Variants of a minibinder against ribosomal silencing factor RsfS

The target is ribosomal silencing factor RsfS from Spirochaetota.

Target sequence: MSDAGTKQLVAEIARFITDHKGKDPVVIDVSEQAGWTDFFVVATVMSLGHLKGITRELWSFLKERNVEVFNRHKGVAGDGWELIDCGSIIIHLMSEELRDFYALEKLWHKGEKVDFLKVALEDKEPLV

Starting binder, the first reference: QERKEAYIAYLFALIKRLFNDPESRENKKRRRERVPKMFKQARRRFNSEEVEEAFEKIYKKYFQ

A model of the two together, with the target as the first chain:
């Protein structure tokens, strides 16, 4: 289920991660390969403190948009990988070491990368 | 990282995080819906029953 609303949401998530200093965010449309979700967002975090901060802010960002998080938990995993399950969008916040190890872009190379900076934002009127 | 073993390792780490409260009714419901699709996708990714079978074995051991 890959629709315009979900694509717009995933782009907003990727922009949010960028604004909060997540490094090299990538959005991959896996809707034709996965069967159980539609988009992956993958970004690098620079420390456990950074991971904790961006995760908490992202939970608030998603709540504000009425996006359910199905795997919310207390505390932060100490291994440097926080996964946020939004159903049709799966967010991976990873240390550089874990991102290099799993290499999700290679594992999901048949997925279509989304140019999230070019996706139209939902919430504002067009320029006049 | 294109190897079957790397993909199996990712899928196992993924399902532990997706279904981090395995005894809850919500987790059980979501597993029933998603996990068969994840097995099917794993088989198709490598055109191989071997990957699907390895993933099923690990899944059953962890979530049994």
């Amino acid at each position: 289920m890959s629709d315009a609303g979900t694509k717009q949401l995933v782009a907003e998530i990727a922009r949010f991660i960028t604004d909060h200093k997540g490094k090299d965010p990538v959005v991959i449309d896996v809707s034709e390969q996965a069967g159980w979700t539609d988009f992956f967002v993958v970004a690098t975090v620079m420390s456990l403190g950074h991971l904790k901060g961006i995760t908490r802010e992202l939970w608030s960002f998603l709540k504000e948009r009425n996006v359910e998080v199905f795997n919310r938990h207390k505390g932060v995993a100490g291994d440097g990988w926080e996964l946020i399950d939004c159903g049709s969008i799966i967010i991976h916040l990873m240390s550089e070491e874990l991102r290099d190890f799993y290499a999700l872009e290679k594992l999901w190379h048949k997925g279509e990368k989304v140019d999230f900076l070019k996706v139209a934002l939902e919430d504002k009127e067009p320029l006049v | 990282q294109e190897r079957k073993e790397a993909y199996i390792a990712y899928l196992f780490a993924l399902i532990k995080r997706l279904f981090n409260d395995p005894e809850s009714r919500e987790n059980k419901k979501r597993r029933r819906e998603r996990v068969p699709k994840m097995f099917k996708q794993a088989r198709r990714r490598f055109n191989s029953e071997e990957v699907e079978e390895a993933f099923e074995k690990i899944y059953k051991k962890y979530f049994q």

All structures and binding outcomes described here are calculated; none has been measured.

1. The first variant carries Arg17→Pro/Leu18→Ala in helix 1 and Asn20→Tyr in the loop after it. In the reference, Arg17 forms a salt bridge with target Asp79 and packs on Trp81 and Leu83, Leu18 packs on Trp36, Leu83 and Asp85, and Asn20 hydrogen-bonds to the backbone of Asn71. As a result of these mutations, predicted affinity toward the target is lost, by a large margin, and the reference stands. The model places none of the new residues reliably. Proline fits poorly within a helix, which may contribute.

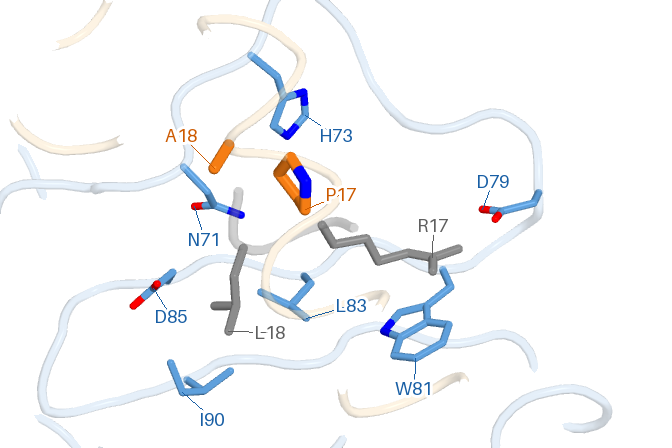
Arg17→Pro and Leu18→Ala, with the old side chains in gray, the new ones in orange and target residues Asn71, Asp79, Trp81, Leu83 and Asp85 among those in blue. Only one of the repeated predictions is pictured each time, with dashes for its possible hydrogen bonds; the text follows the consensus of the predictions, so the two can differ.

2. The next mutations are Tyr7→Ala in helix 1 and Arg34→Trp in helix 2. Tyr7 packs on the target's Leu107 and Trp108; Arg34 packs on Trp36, pairs with Asp85 and hydrogen-bonds to the backbone of Gly87. Tyr7→Ala/Arg34→Trp renders the binder less potent, by prediction, at binding the target, so the reference is kept. Ala7 retains only Leu107, and Trp34 only Trp36. Binder Arg31 now reaches Asp85, but Trp34 itself has no positive charge to offer that acid, a plausible part of the loss.

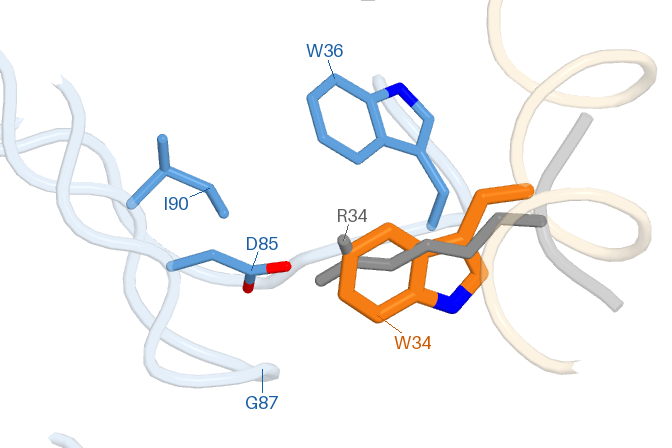
Arg34→Trp, shown with target residues Trp36, Asp85, Gly87 and Ile90.

3. Here Leu18→Gly in helix 1 is joined by Arg30→Lys in helix 2. Leu18 packs on the target's Trp36, Leu83 and Asp85, while Arg30 packs on Phe70 and forms a salt bridge with Asp85. For variant Leu18→Gly/Arg30→Lys, the predicted change in affinity is a large loss; the reference is unchanged. Neither new residue has a dependable position in the model. Glycine has no side chain with which to replace leucine's hydrophobic contacts, a likely factor, though the lysine's share cannot be separated.

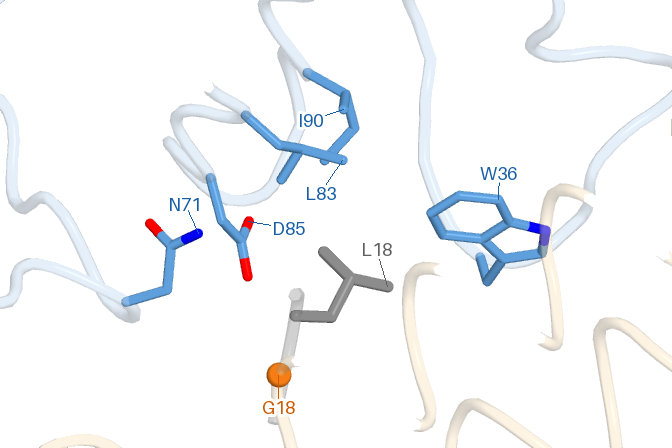
Leu18→Gly, with the variant superimposed on the earlier pose, and target residues Trp36, Asn71, Leu83, Asp85 and Ile90.

4. Two helix 2 mutations follow: Arg30→Gln and Lys37→Glu. Arg30 again contacts target Phe70 and Asp85, and Lys37 packs on Gly35 and Trp36. Under Arg30→Gln/Lys37→Glu, binding to the target is predicted to be worse, and the reference remains. Gln30 still packs on Phe70 but loses the salt bridge, as expected of a neutral side chain. Glu37 keeps both of its contacts, yet Arg34 loses its bond to Gly87 and Gln41 its packing on Trp108.

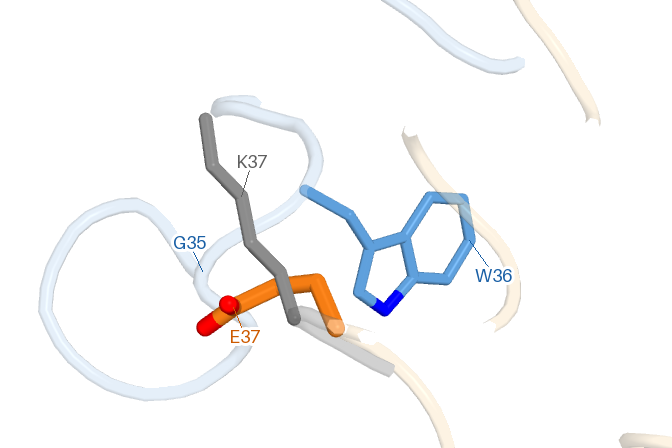
Lys37→Glu, shown with target residues Gly35 and Trp36.

5. This variant combines Tyr10→Ala/Arg17→Gln in helix 1 with Lys37→His in helix 2. Tyr10 packs on the target's Trp81, His92, Tyr102, Leu104 and Leu107, with a hydrogen bond to His92; Arg17 pairs with Asp79, and Lys37 packs on Gly35 and Trp36. Carrying the three mutations, the complex is predicted to be much less stable than the reference, which is retained. No trustworthy placement emerges for the new residues. Alanine is probably too small to replace the aromatic ring at position 10.

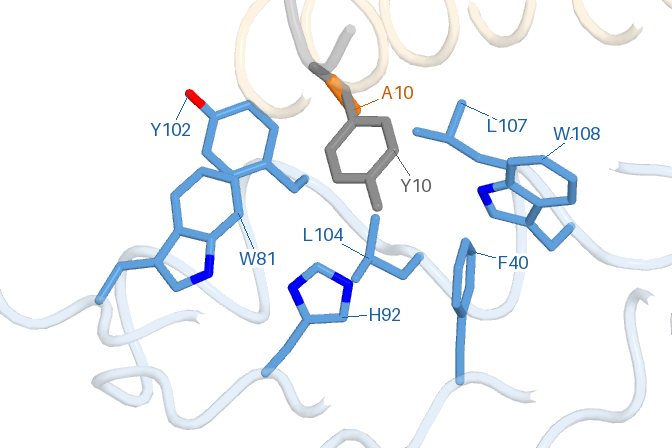
Tyr10→Ala, with the variant superimposed on the earlier pose, and target residues including Trp81, His92, Tyr102, Leu104 and Leu107.

6. Tyr10→Leu in helix 1 now appears with Glu26→Tyr in helix 2. Tyr10 has the broad contacts just described, whereas Glu26 only grazes target Phe70. As a result of Tyr10→Leu/Glu26→Tyr, predicted affinity toward the target is lost, and the reference stays in place. Leu10 reaches only Tyr102 and Leu104, although Tyr26 does pack on Phe70. The binder also shifts, and Gln41 and Arg45 lose their target contacts. Leucine is hydrophobic but not aromatic, which may suit this largely aromatic surface less well.

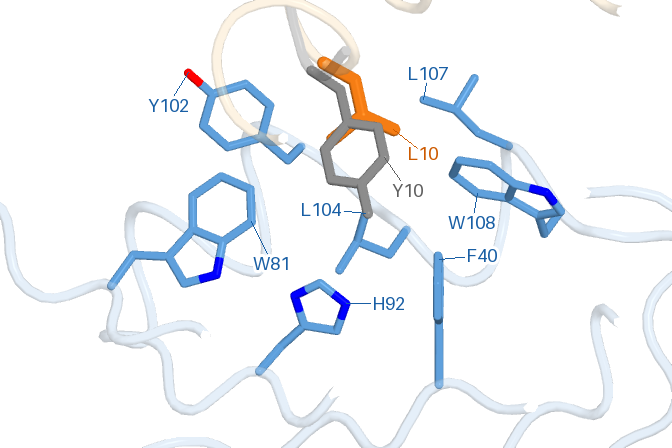
Tyr10→Leu, shown with target residues Phe40, Trp81, His92, Tyr102, Leu104, Leu107 and Trp108.

7. Both mutations here lie in helix 2: Met38→Tyr and Arg45→Ser. Met38 packs on the target's Trp36, and the Arg45 side chain hydrogen-bonds to the backbone of Leu107. Met38→Tyr/Arg45→Ser renders the binder far less potent, in the model, at binding the target, and the reference is not replaced. The new residues cannot be located with confidence. Serine is much shorter than arginine and may not span the distance to Leu107; the effect of Tyr38 is not isolated.

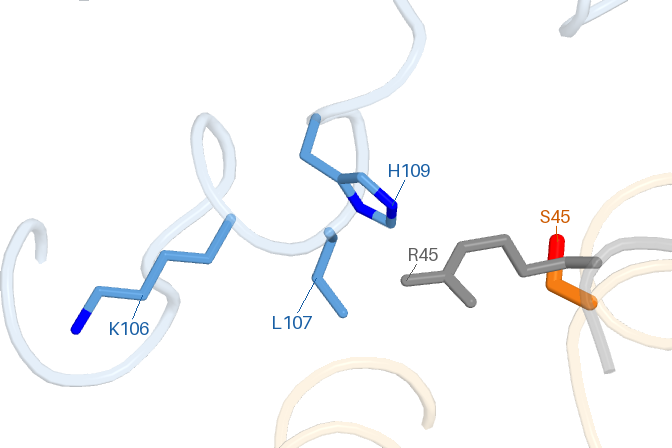
Arg45→Ser, shown with target residues Lys106, Leu107 and His109.

8. Helix 2 is altered again, by Arg30→Met and Gln41→Ser. Arg30 packs on target Phe70 and pairs with Asp85; Gln41 packs on Ala34 and Trp108. For variant Arg30→Met/Gln41→Ser, the predicted result is a large loss of affinity, and the reference holds. The model is unsure where either replacement sits. Methionine can offer hydrophobic contact but no charge for Asp85, a reasonable partial explanation.

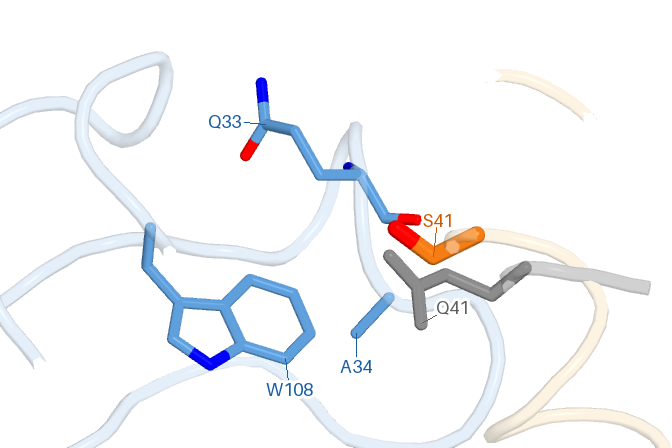
Gln41→Ser, with the variant superimposed on the earlier pose, and target residues Gln33, Ala34 and Trp108.

9. Tyr10→Trp in helix 1 is paired with Met38→Phe in helix 2. Tyr10 packs across the target's Trp81, His92, Tyr102, Leu104 and Leu107, and Met38 sits against Trp36. Under Tyr10→Trp/Met38→Phe, binding to the target is predicted to be far worse, and the reference is unchanged. The modelled positions of both aromatics are unreliable. Tryptophan is larger than tyrosine and may not fit the same space, but Phe38 could share the blame.

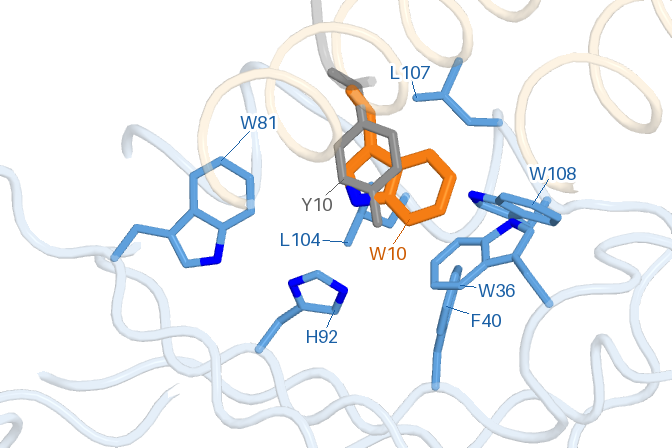
Tyr10→Trp, with the variant superimposed on the earlier pose, and target residues including Trp81, His92, Leu104, Leu107 and Trp108.

10. Tyr10→Phe in helix 1 accompanies Asn27→Leu in helix 2. Tyr10 has its wide packing and its hydrogen bond to target His92; Asn27 has no steady target contact. Carrying Tyr10→Phe/Asn27→Leu, the complex is predicted to be more stable than the reference, and this variant becomes the new reference. Phe10 gives up the hydrogen bond but keeps the packing and adds Phe40 and Trp108, while Leu27 packs on Phe70. More hydrophobic contact may outweigh the lost bond, though the two mutations are not separated.

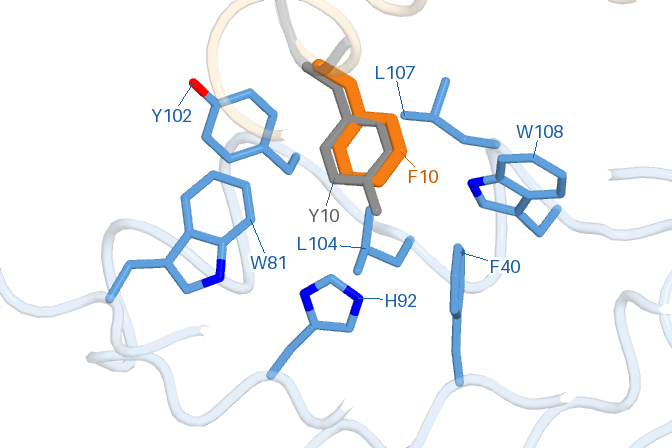
Tyr10→Phe, shown with target residues Phe40, Trp81, His92, Tyr102, Leu104, Leu107 and Trp108.

11. The new reference is now given Arg3→Glu in helix 1 and Glu56→Ala in helix 3. Neither original residue has a steady contact with the target. As a result of Arg3→Glu/Glu56→Ala, predicted affinity toward the target is gained, and both mutations are carried forward. Glu3 merely brushes Leu107 and His109, and Ala56 touches nothing on the target. Elsewhere, Ala13 now packs on Tyr102 and Lys37 on Gly35. These small changes do not clearly explain the gain.

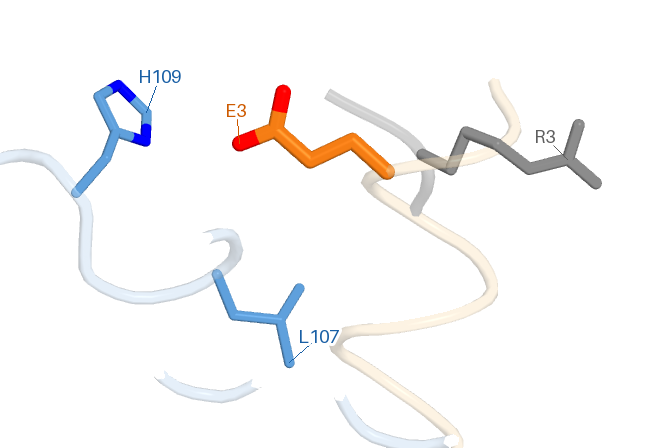
Arg3→Glu, shown with target residues Leu107 and His109.

12. Arg30→Met and Arg45→Ser, both in helix 2, are tested together. In the current reference, Arg30 packs on target Phe70 and pairs with Asp85, and Arg45 hydrogen-bonds to the backbone of Leu107. Arg30→Met/Arg45→Ser renders the binder far less potent, by prediction, at binding the target, so the reference stays. Met30 keeps Phe70 but loses Asp85, Ser45 has no steady target contact, and Gln41 gains Trp108. The loss of two positively charged, polar side chains is a likely cause, without showing which matters more.

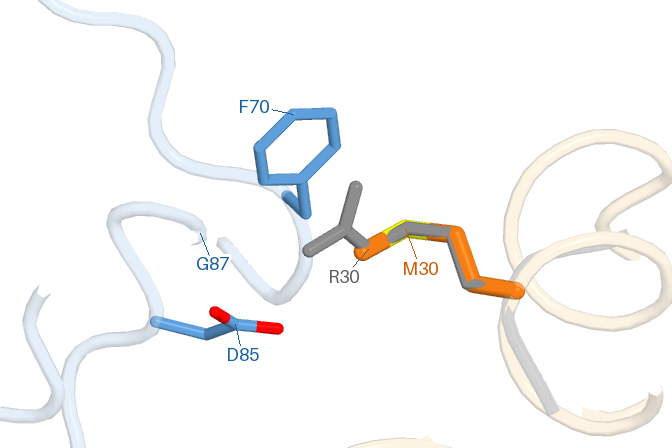
Arg30→Met, shown with target residues Phe70, Asp85 and Gly87.

13. Three mutations come next: Ala6→Ile and Arg17→Lys in helix 1, and Gln41→Glu in helix 2. Ala6 just grazes target Leu107; Arg17 pairs with Asp79, packs on Trp81 and Leu83 and bonds to the backbone of Trp81; Gln41 packs on Gln33. For variant Ala6→Ile/Arg17→Lys/Gln41→Glu, affinity is predicted to rise, and it becomes the reference. Ile6 packs on Phe101 and Tyr102, Lys17 keeps every contact of Arg17, and Glu41 adds Ala34 and a hydrogen bond to Trp108. Ile6's larger hydrophobic surface may help, but no single mutation can be credited.

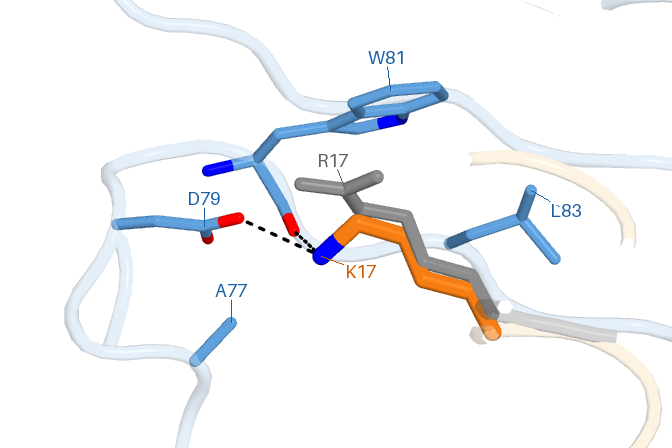
Arg17→Lys, shown with target residues Ala77, Asp79, Trp81 and Leu83.

14. Arg32→Lys/Arg34→Lys exchanges two arginines in helix 2. Arg32 has no steady target contact; Arg34 packs on the target's Trp36, pairs with Asp85 and hydrogen-bonds to the backbones of Trp36 and Gly87. Under these mutations, binding to the target is predicted to be about the same, and the reference is kept. Lys34 retains its Trp36 contacts but not those with Asp85 or Gly87, and Leu18 no longer packs on Trp36. Retained positive charge may help to offset those losses.

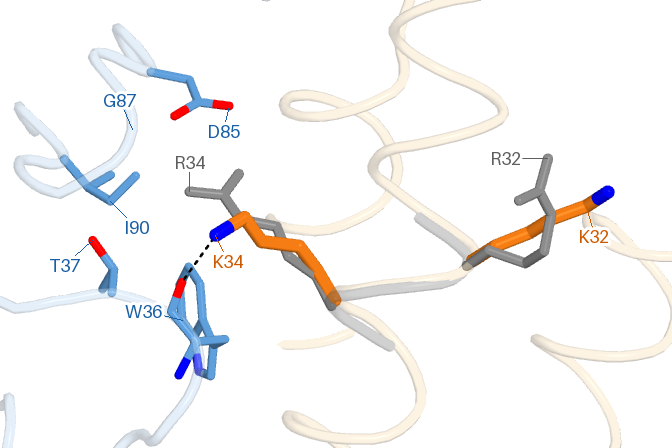
Arg34→Lys and Arg32→Lys, shown with target residues Trp36, Thr37, Asp85, Gly87 and Ile90.

15. This variant has Ile15→Ala in helix 1, Asp21→Ala in the following loop and Arg30→Tyr in helix 2. Ile15 and Asp21 have no steady target contact, while Arg30 packs on target Phe70 and pairs with Asp85. Carrying all three, the complex is predicted to be much less stable than the reference, which remains. Tyr30 keeps Phe70, packs on Asp85 and Gly87 and hydrogen-bonds to Asp85, so its own contacts do not explain the loss. Leu18 and Asn20 lose contacts nearby, but the cause stays unresolved.

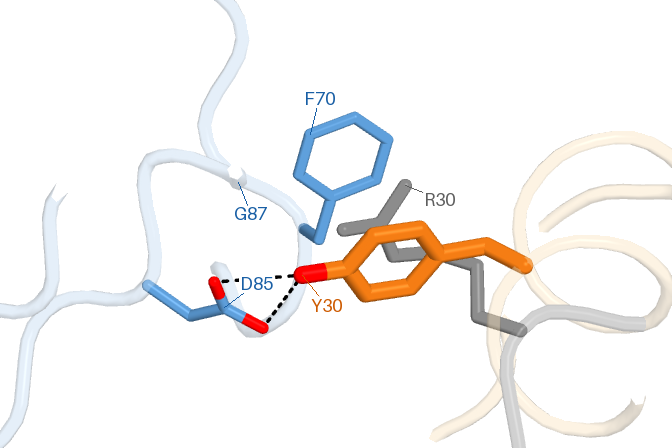
Arg30→Tyr, shown with target residues Phe70, Asp85 and Gly87.

16. Ile6→Lys in helix 1 is combined with Arg44→Asn in helix 2. Ile6 packs on the target's Phe101 and Tyr102, and Arg44 hydrogen-bonds to the backbone of Gln33. As a result of Ile6→Lys/Arg44→Asn, predicted affinity toward the target is lost, and the reference is retained. Lys6 still packs on Phe101 and bonds to its backbone, but leaves Tyr102; Asn44 has no steady target contact. A charged side chain probably suits this aromatic patch less well than isoleucine, though the loss at position 44 may also count.

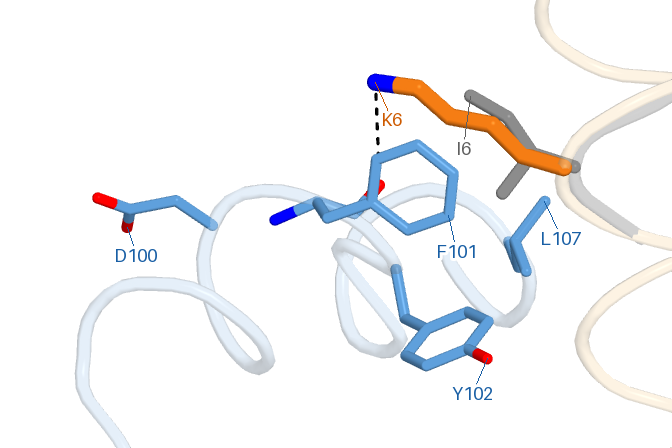
Ile6→Lys, shown with target residues Asp100, Phe101, Tyr102 and Leu107.

17. Phe12→Lys in helix 1 is set beside Arg34→Lys in helix 2. Phe12 has no steady target contact; Arg34 has the Trp36, Asp85 and Gly87 contacts described above. Phe12→Lys/Arg34→Lys renders the binder less potent, by computation, at binding the target, and the reference stands. Lys34 behaves as it did alongside Arg32→Lys, where binding was predicted to hold level. Suspicion therefore falls on Phe12→Lys, perhaps through the binder's own packing, but the target contacts cannot confirm it.

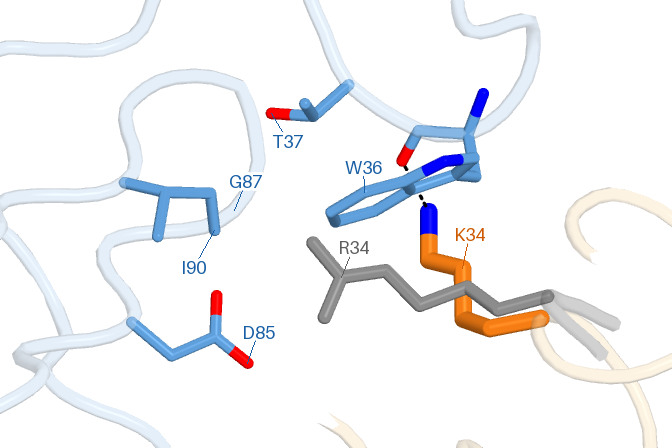
Arg34→Lys, shown with target residues Trp36, Thr37, Asp85, Gly87 and Ile90.

18. The last variant places Glu3→Gln and Ala9→Leu in helix 1. Glu3 packs on target Leu107, and Ala9 only skims Tyr102. For variant Glu3→Gln/Ala9→Leu, the prediction is a loss of affinity, and the reference is not replaced. Gln3 makes only slight contact with Lys106 and Leu107, while Leu9 packs on Phe101. The added hydrophobic contact does not bring a predicted gain, and the contacts do not settle why.

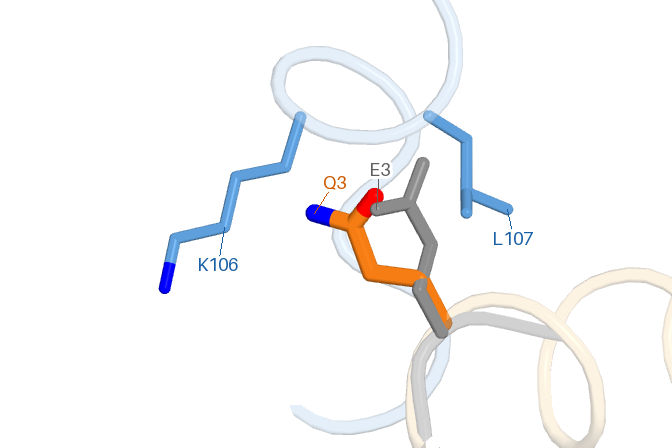
Glu3→Gln, shown with target residues Lys106 and Leu107.

The best design overall is therefore the variant from paragraph 13. It differs from the starting binder by Arg3→Glu, Ala6→Ile, Tyr10→Phe, Arg17→Lys, Asn27→Leu, Gln41→Glu and Glu56→Ala, and is predicted to bind far better.

Final binder: QEEKEIYIAFLFALIKKLFNDPESRELKKRRRERVPKMFKEARRRFNSEEVEEAFAKIYKKYFQ

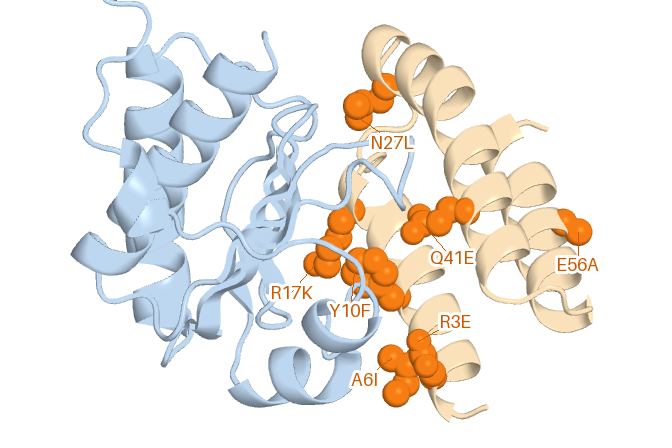
The whole final complex, with the target in pale blue, the binder in pale orange and the side chains that differ from the start as orange spheres.

What this target wants from a binder

The predictions favor a helix 1 that presents hydrophobic side chains to the target, with a positive charge near its end. Position 10 favors phenylalanine, facing Trp81, His92, Tyr102, Leu104 and Trp108; alanine, leucine and tryptophan all appear in weaker variants, though never alone. Isoleucine at position 6 suits Phe101 and Tyr102, and leucine at 18 suits Trp36 and Leu83. Position 17 calls for a positive charge near Asp79, where lysine serves at least as part of an improved combination.

Helix 2 needs a mixture. Leucine at 27 packs on Phe70, and methionine at 38 on Trp36. Arginine at 30 sits between Phe70 and Asp85, and every variant that replaces it is predicted to be worse, always in company with other mutations. Position 34 tolerates lysine better than tryptophan. Arginines at 44 and 45 reach the backbones of Gln33 and Leu107, and glutamate at 41 is compatible with Trp108.

It is best to avoid proline within helix 1, shortened side chains at contact positions, and charge on the patch formed by Phe101 and Tyr102. Changes at residues that do not touch the target, such as Phe12 and Ile15, also deserve caution. Finally, a new contact is no guarantee: Tyr30 and Leu9 both gain some in variants predicted to bind less well.